Side-chain replacements in a minibinder against ribosomal protein S18-alanine N-acetyltransferase

The target, ribosomal protein S18-alanine N-acetyltransferase from a Candidatus Helarchaeota archaeon: MSNKTGTPTETEKCNYDIRVATQKDLDRIYQIEVLSFREAYPKTLLWQLIKDKTAICLIIEDNQKILGFAVGIMRSGEKGHIISIAIDPKFRNFTLGSLVLTNLISMLKKRGASILELEVRISNKVAQKLYKKFNFQIKEIKQRYYSNGEDAYLMVCKLDE

The starting binder, 63 residues long: QVRPLTPAEKKKVPKVMAGVVKKMDEDGALPFKQVRSILKKALPDQPAFQDDDDEAAFQAVFQ

The binder's first helix lies along target residues Thr44, Leu45 and Leu49 and reaches Asp52 and Arg75. The following loop meets target Tyr41, His81 and Tyr145, while the second and third helices cover the target loop around Ala40 and Pro42. All structures and effects described here come from computation, not experiment. Each variant is built on the best design so far, called the working design.

The first variant changes valine 20 to tyrosine and leucine 30 to isoleucine. Versus the starting design, it is predicted to bind far worse. Binder Val20, in the first helix, rests against target Leu45, and loop residue Leu30 makes a backbone hydrogen bond to target Tyr41. The variant cannot be placed reliably, so crowding by the larger tyrosine is only a guess.

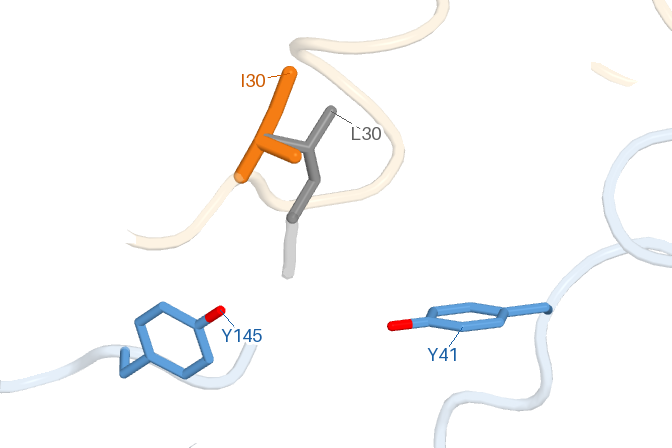
Leucine 30 to isoleucine, with the old side chain gray, the new one orange, and target Tyr41 and Tyr145 blue. The close-ups each come from a single predicted structure, whose polar contacts are dashed; the text counts only contacts that most of the models share.

After replacing methionine 17 with serine and leucine 30 with histidine, predicted binding deteriorates sharply. Binder Met17 spreads from the first helix across target Pro42, Thr44, Leu45 and Gln48, a surface that serine is probably too short to cover. No dependable complex emerges, and either replacement could be responsible.

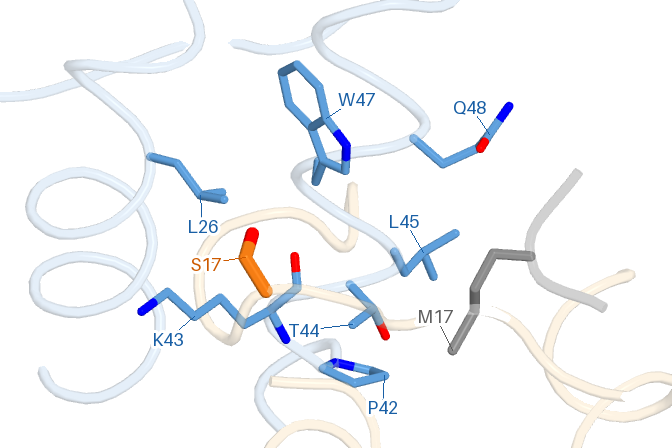
Methionine 17 to serine, near target Pro42, Thr44, Leu45 and Gln48.

With aspartate 25 to glycine and phenylalanine 32 to alanine introduced, modelled affinity falls steeply. Binder Asp25, late in the first helix, hydrogen-bonds to target Thr54, while Phe32 in the second helix lies against target Glu39 and Ala40. Both replacements strip away contacting atoms, and glycine may also loosen the helix, but the variant's position is too uncertain to tell.

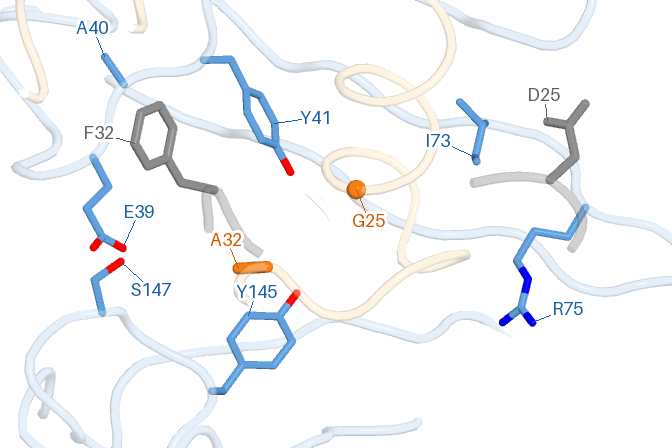
Aspartate 25 to glycine and phenylalanine 32 to alanine, with target Glu39, Ala40 and Arg75.

Versus the working design, glycine 28 to arginine with glutamine 59 to methionine is expected to bind far worse. Binder Gly28 sits in the loop, grazing target Arg75, His81 and Ile83, where arginine might meet crowding and like charge. Methionine cannot reproduce the side-chain hydrogen bonds from third-helix Gln59 to target Tyr30 and the Ala40 backbone. Without a trustworthy structure, both explanations are tentative.

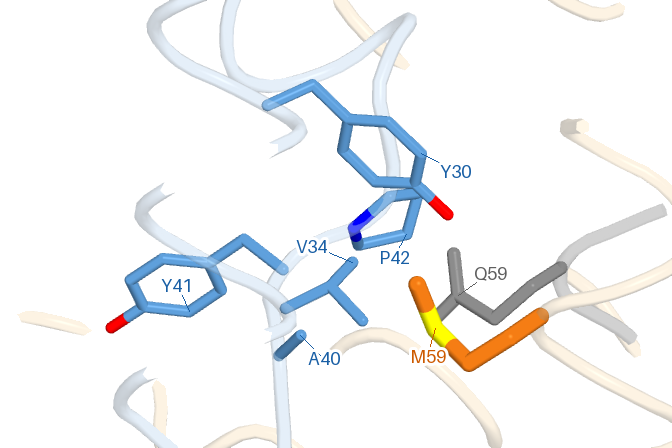
Glutamine 59 to methionine, beside target Tyr30, Val34 and Ala40.

After the single replacement of glutamate 55 to aspartate, predicted binding remains comparable. Binder Glu55, in the third helix, only brushes target Arg38, Glu39 and Ala40, and the shorter aspartate makes no lasting contact. Little seems to be lost, and the working design keeps glutamate.

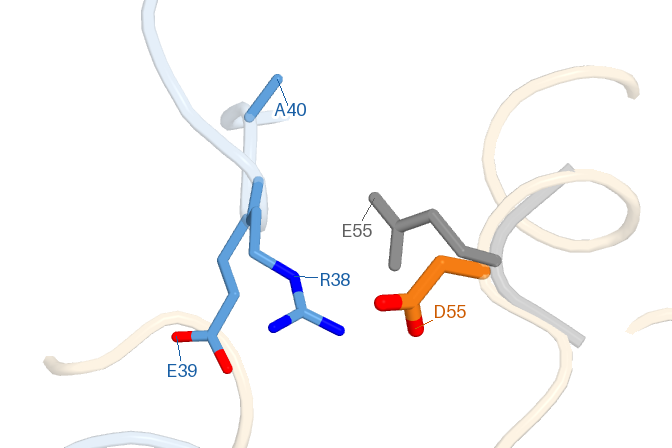
Glutamate 55 to aspartate, with target Arg38, Glu39 and Ala40.

With methionine 24 to tyrosine and arginine 36 to lysine, computed affinity drops a long way. Binder Met24 reaches from the first helix to target Tyr41 and Ile83, whereas tyrosine lies against Ile73 and Arg75. Binder Glu26 and Ala29 lose their backbone hydrogen bonds to the target while new contacts form nearby, suggesting that the ring disturbs the loop's fit. Second-helix position 36 hardly meets the target in either form, making it the less likely cause.

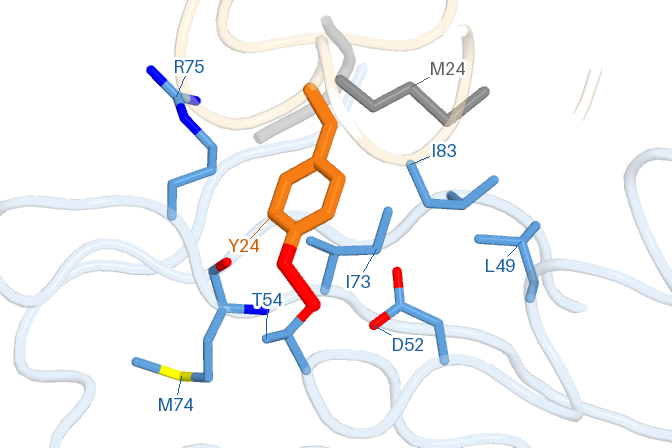
Methionine 24 to tyrosine, among target Ile73, Arg75 and Ile83.

Changing proline 31 to aspartate gives a variant predicted to bind much worse than the working design. Either residue at this loop position touches target Tyr145, but binder Lys33 loses its hydrogen bond to the target Arg144 backbone, and binder Phe32 leaves target Ala40. Proline's rigid ring plausibly holds these neighbours in place and suits an aromatic surface better than a carboxylate does.

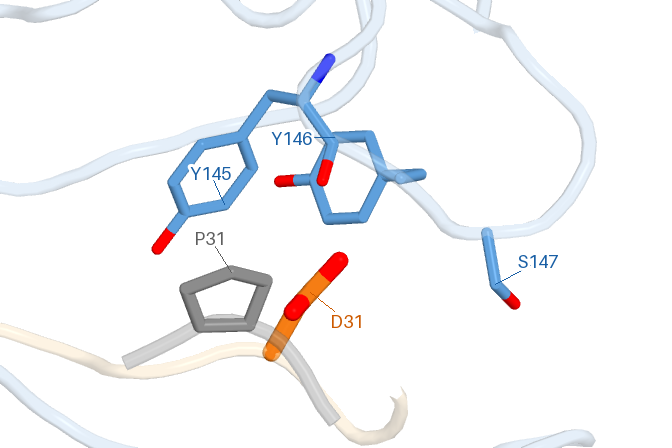
Proline 31 to aspartate, beside target Tyr145, Tyr146 and Ser147.

Modelled binding after leucine 30 to phenylalanine and phenylalanine 62 to methionine deteriorates. The new loop ring contacts target Tyr41, Leu45 and Ile83, but the binder sits differently. In its third helix, Met62 does not keep the hold that Phe62 has on target Pro42 and Thr44. A local gain in packing may come at the expense of the overall fit.

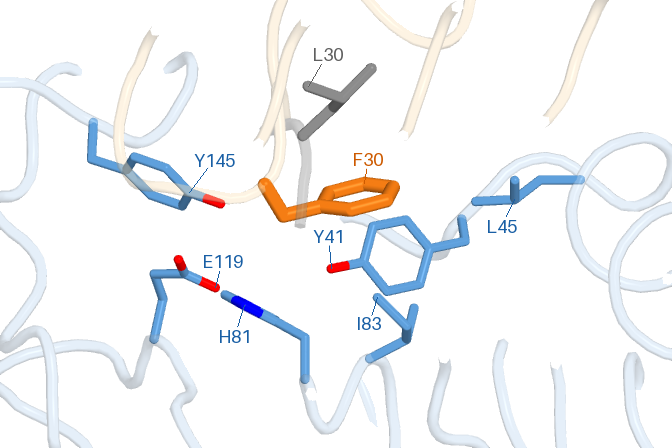
Leucine 30 to phenylalanine, among target Tyr41, Leu45 and Ile83.

With aspartate 25 to arginine and phenylalanine 32 to histidine introduced, predicted affinity rises. Binder Arg25 keeps the hydrogen bonds to target Thr54 and Arg75 and adds a salt bridge to Asp52, turning a like charge into a complementary one. Binder His32 stays against target Glu39 and adds a hydrogen bond to the Ala40 backbone. Either could supply the gain, and both enter the working design.

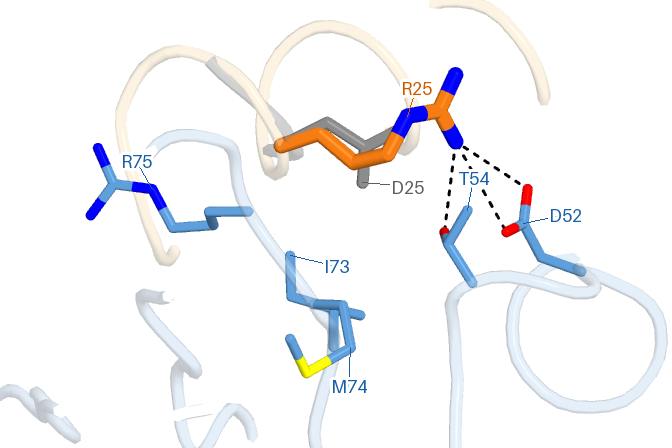
Aspartate 25 to arginine, with target Asp52, Thr54 and Arg75.

Versus this new working design, alanine 29 to proline with proline 31 to serine is expected to bind worse. Binder Pro29 leans on target His81 and Ile83 but lacks alanine's backbone hydrogen bonds to His81 and Tyr145, perhaps partly because proline has no amide hydrogen. Binder Ser31 still touches target Tyr145, yet removing Pro31 again coincides with loss of the bond from binder Lys33 to target Arg144.

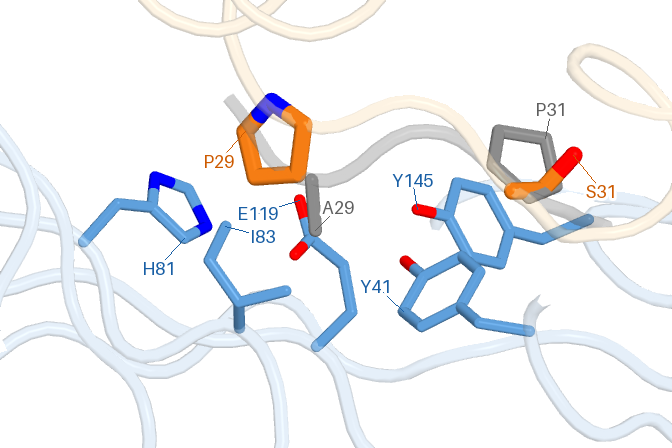
Alanine 29 to proline and proline 31 to serine, near target His81, Ile83 and Tyr145.

Computed binding weakens after methionine 24 to isoleucine and leucine 30 to methionine. Binder Met30 preserves the backbone bond to target Tyr41, but Ile24 contacts target Ile73 instead of Tyr41 and Ile83. Tyrosine at position 24 loses the same partners, which suggests that reaching them takes a flexible, unbranched chain, though neither variant isolates that position.

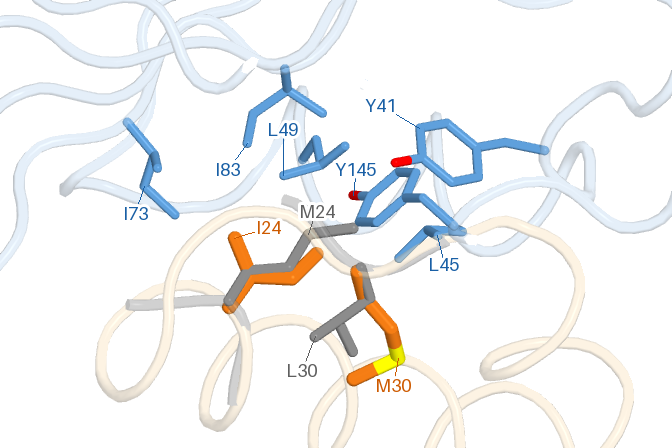
Methionine 24 to isoleucine and leucine 30 to methionine, with target Tyr41, Ile73 and Ile83.

With methionine 17 to glutamine and aspartate 27 to tryptophan, expected affinity falls sharply, and no reliable arrangement is found. Glutamine is about as long as methionine but polar, so it may suit the patch around target Pro42 and Leu45 poorly. Binder Asp27, at the end of the first helix, only skims target Arg75, although a bulky tryptophan there could also be disruptive.

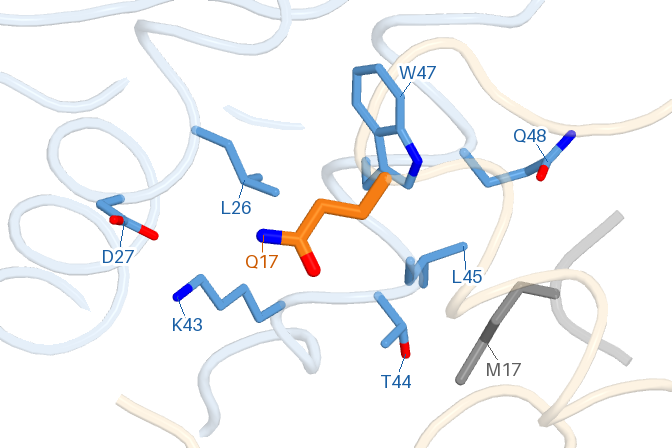
Methionine 17 to glutamine, near target Thr44, Leu45 and Gln48.

Versus the working design, arginine 25 to lysine with histidine 32 to isoleucine is predicted to bind about equally well. Binder Lys25 reproduces arginine's contacts, including the salt bridge to target Asp52, so either positive side chain appears to serve. Binder Ile32 covers target Glu39, Ala40 and Tyr41, while nearby binder Val35 loses its packing, possibly an even trade. Neither replacement is kept.

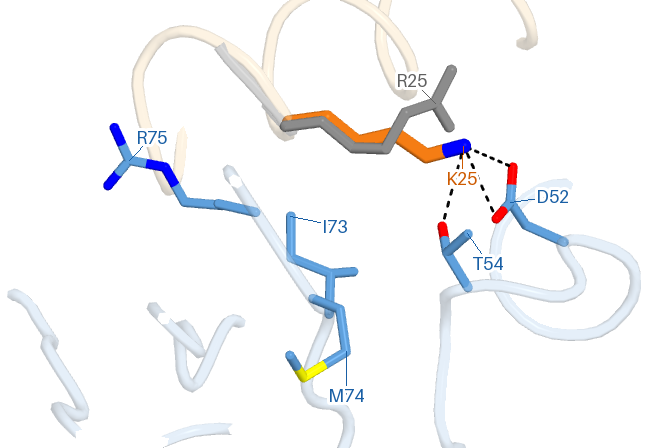
Arginine 25 to lysine, with target Asp52, Thr54 and Arg75.

After glycine 28 to leucine and glutamine 63 to glutamate, modelled binding deteriorates greatly, leaving no credible complex to inspect. Gln63, the binder's last residue, makes only glancing contact with target Lys43. Binder Gly28 seems the likelier sensitive spot, since the loop may need its small size or backbone freedom beside target Arg75 and His81.

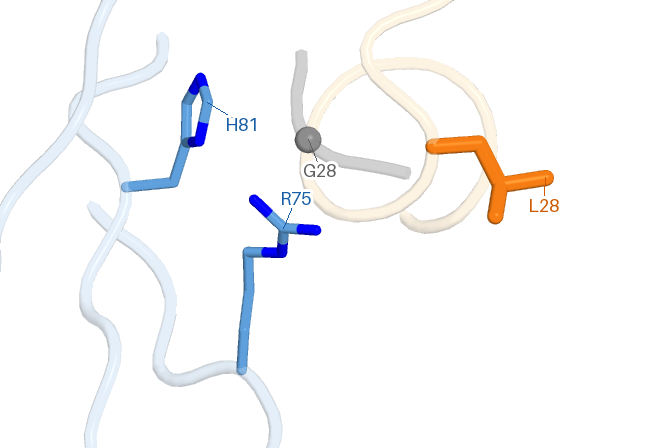
Glycine 28 to leucine, beside target Arg75 and His81.

With proline 14 to glutamate alone, predicted affinity rises. Binder Pro14 scarcely reaches target Gln48, whereas Glu14 settles against Thr44. Farther away, binder Glu55 and Gln59 gain hydrogen bonds to target Ala40 and Tyr30 respectively, although binder Met17 and Ala29 give up some contact. Removing a proline may relax the first helix and let the binder reseat itself. Glu14 joins the working design.

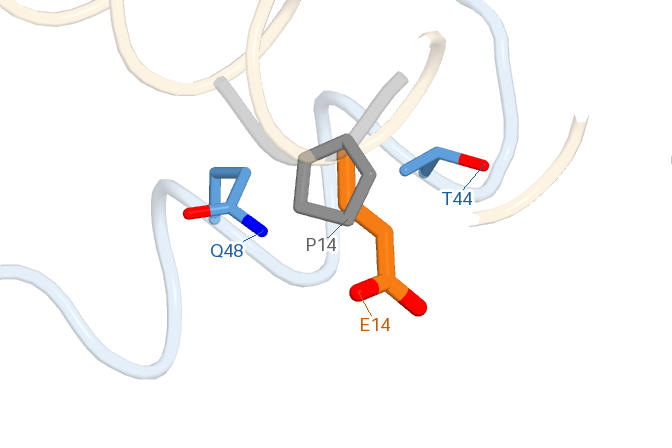
Proline 14 to glutamate, with target Thr44 and Gln48.

Against that design, histidine 32 to arginine with phenylalanine 62 to leucine is expected to bind worse. Binder Arg32 touches target Glu39 without forming a salt bridge and loses Ala40. Binder Leu62 retains target Pro42 but misses Tyr30, which phenylalanine reaches in the working design. A new salt bridge from binder Glu14 to target Lys51 apparently does not make up for the reduced packing, and neither replacement is kept.

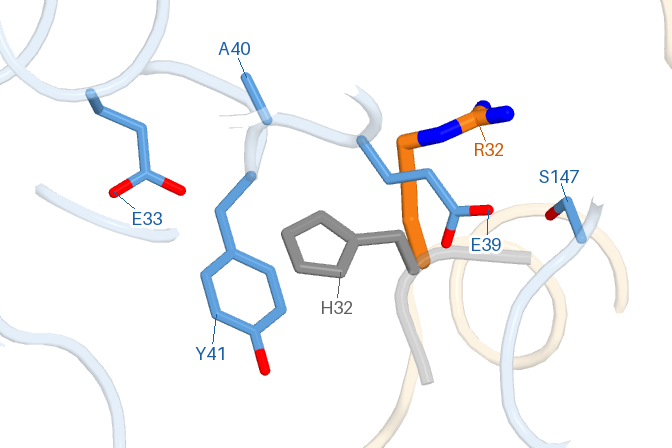
Histidine 32 to arginine, near target Glu39, Ala40 and Tyr41.

The best design overall carries proline 14 to glutamate, aspartate 25 to arginine and phenylalanine 32 to histidine, and is predicted to bind far better than the start. Its sequence is: QVRPLTPAEKKKVEKVMAGVVKKMREDGALPHKQVRSILKKALPDQPAFQDDDDEAAFQAVFQ

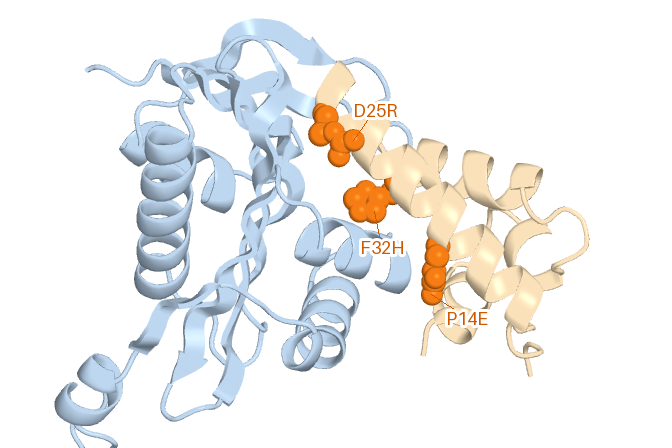
The final complex, with the target pale blue, the binder pale orange and the replaced side chains as orange spheres.

For this target, the predictions favor a first helix with a nonpolar face: binder Met17, Val20 and Val21 over target Leu45 and Leu49, and a flexible Met24 reaching target Tyr41 and Ile83. They prefer glutamate to proline at binder position 14, and appear to favor arginine or lysine at 25, opposite target Asp52. Along the target loop from Glu39 to Pro42, the favored designs place histidine or isoleucine at binder position 32, a hydrogen-bonding glutamine at 59 and an aromatic ring at 62.

The predictions also favor leaving the binder loop from Gly28 to Pro31 intact, as every variant that alters it fares worse. Polar residues at binder position 17, ring-bearing or branched ones at 24 and nonaromatic ones at 62 look best avoided. Most of these preferences rest on paired replacements, so the clearest evidence is for glutamate over proline at 14 and proline over aspartate at 31.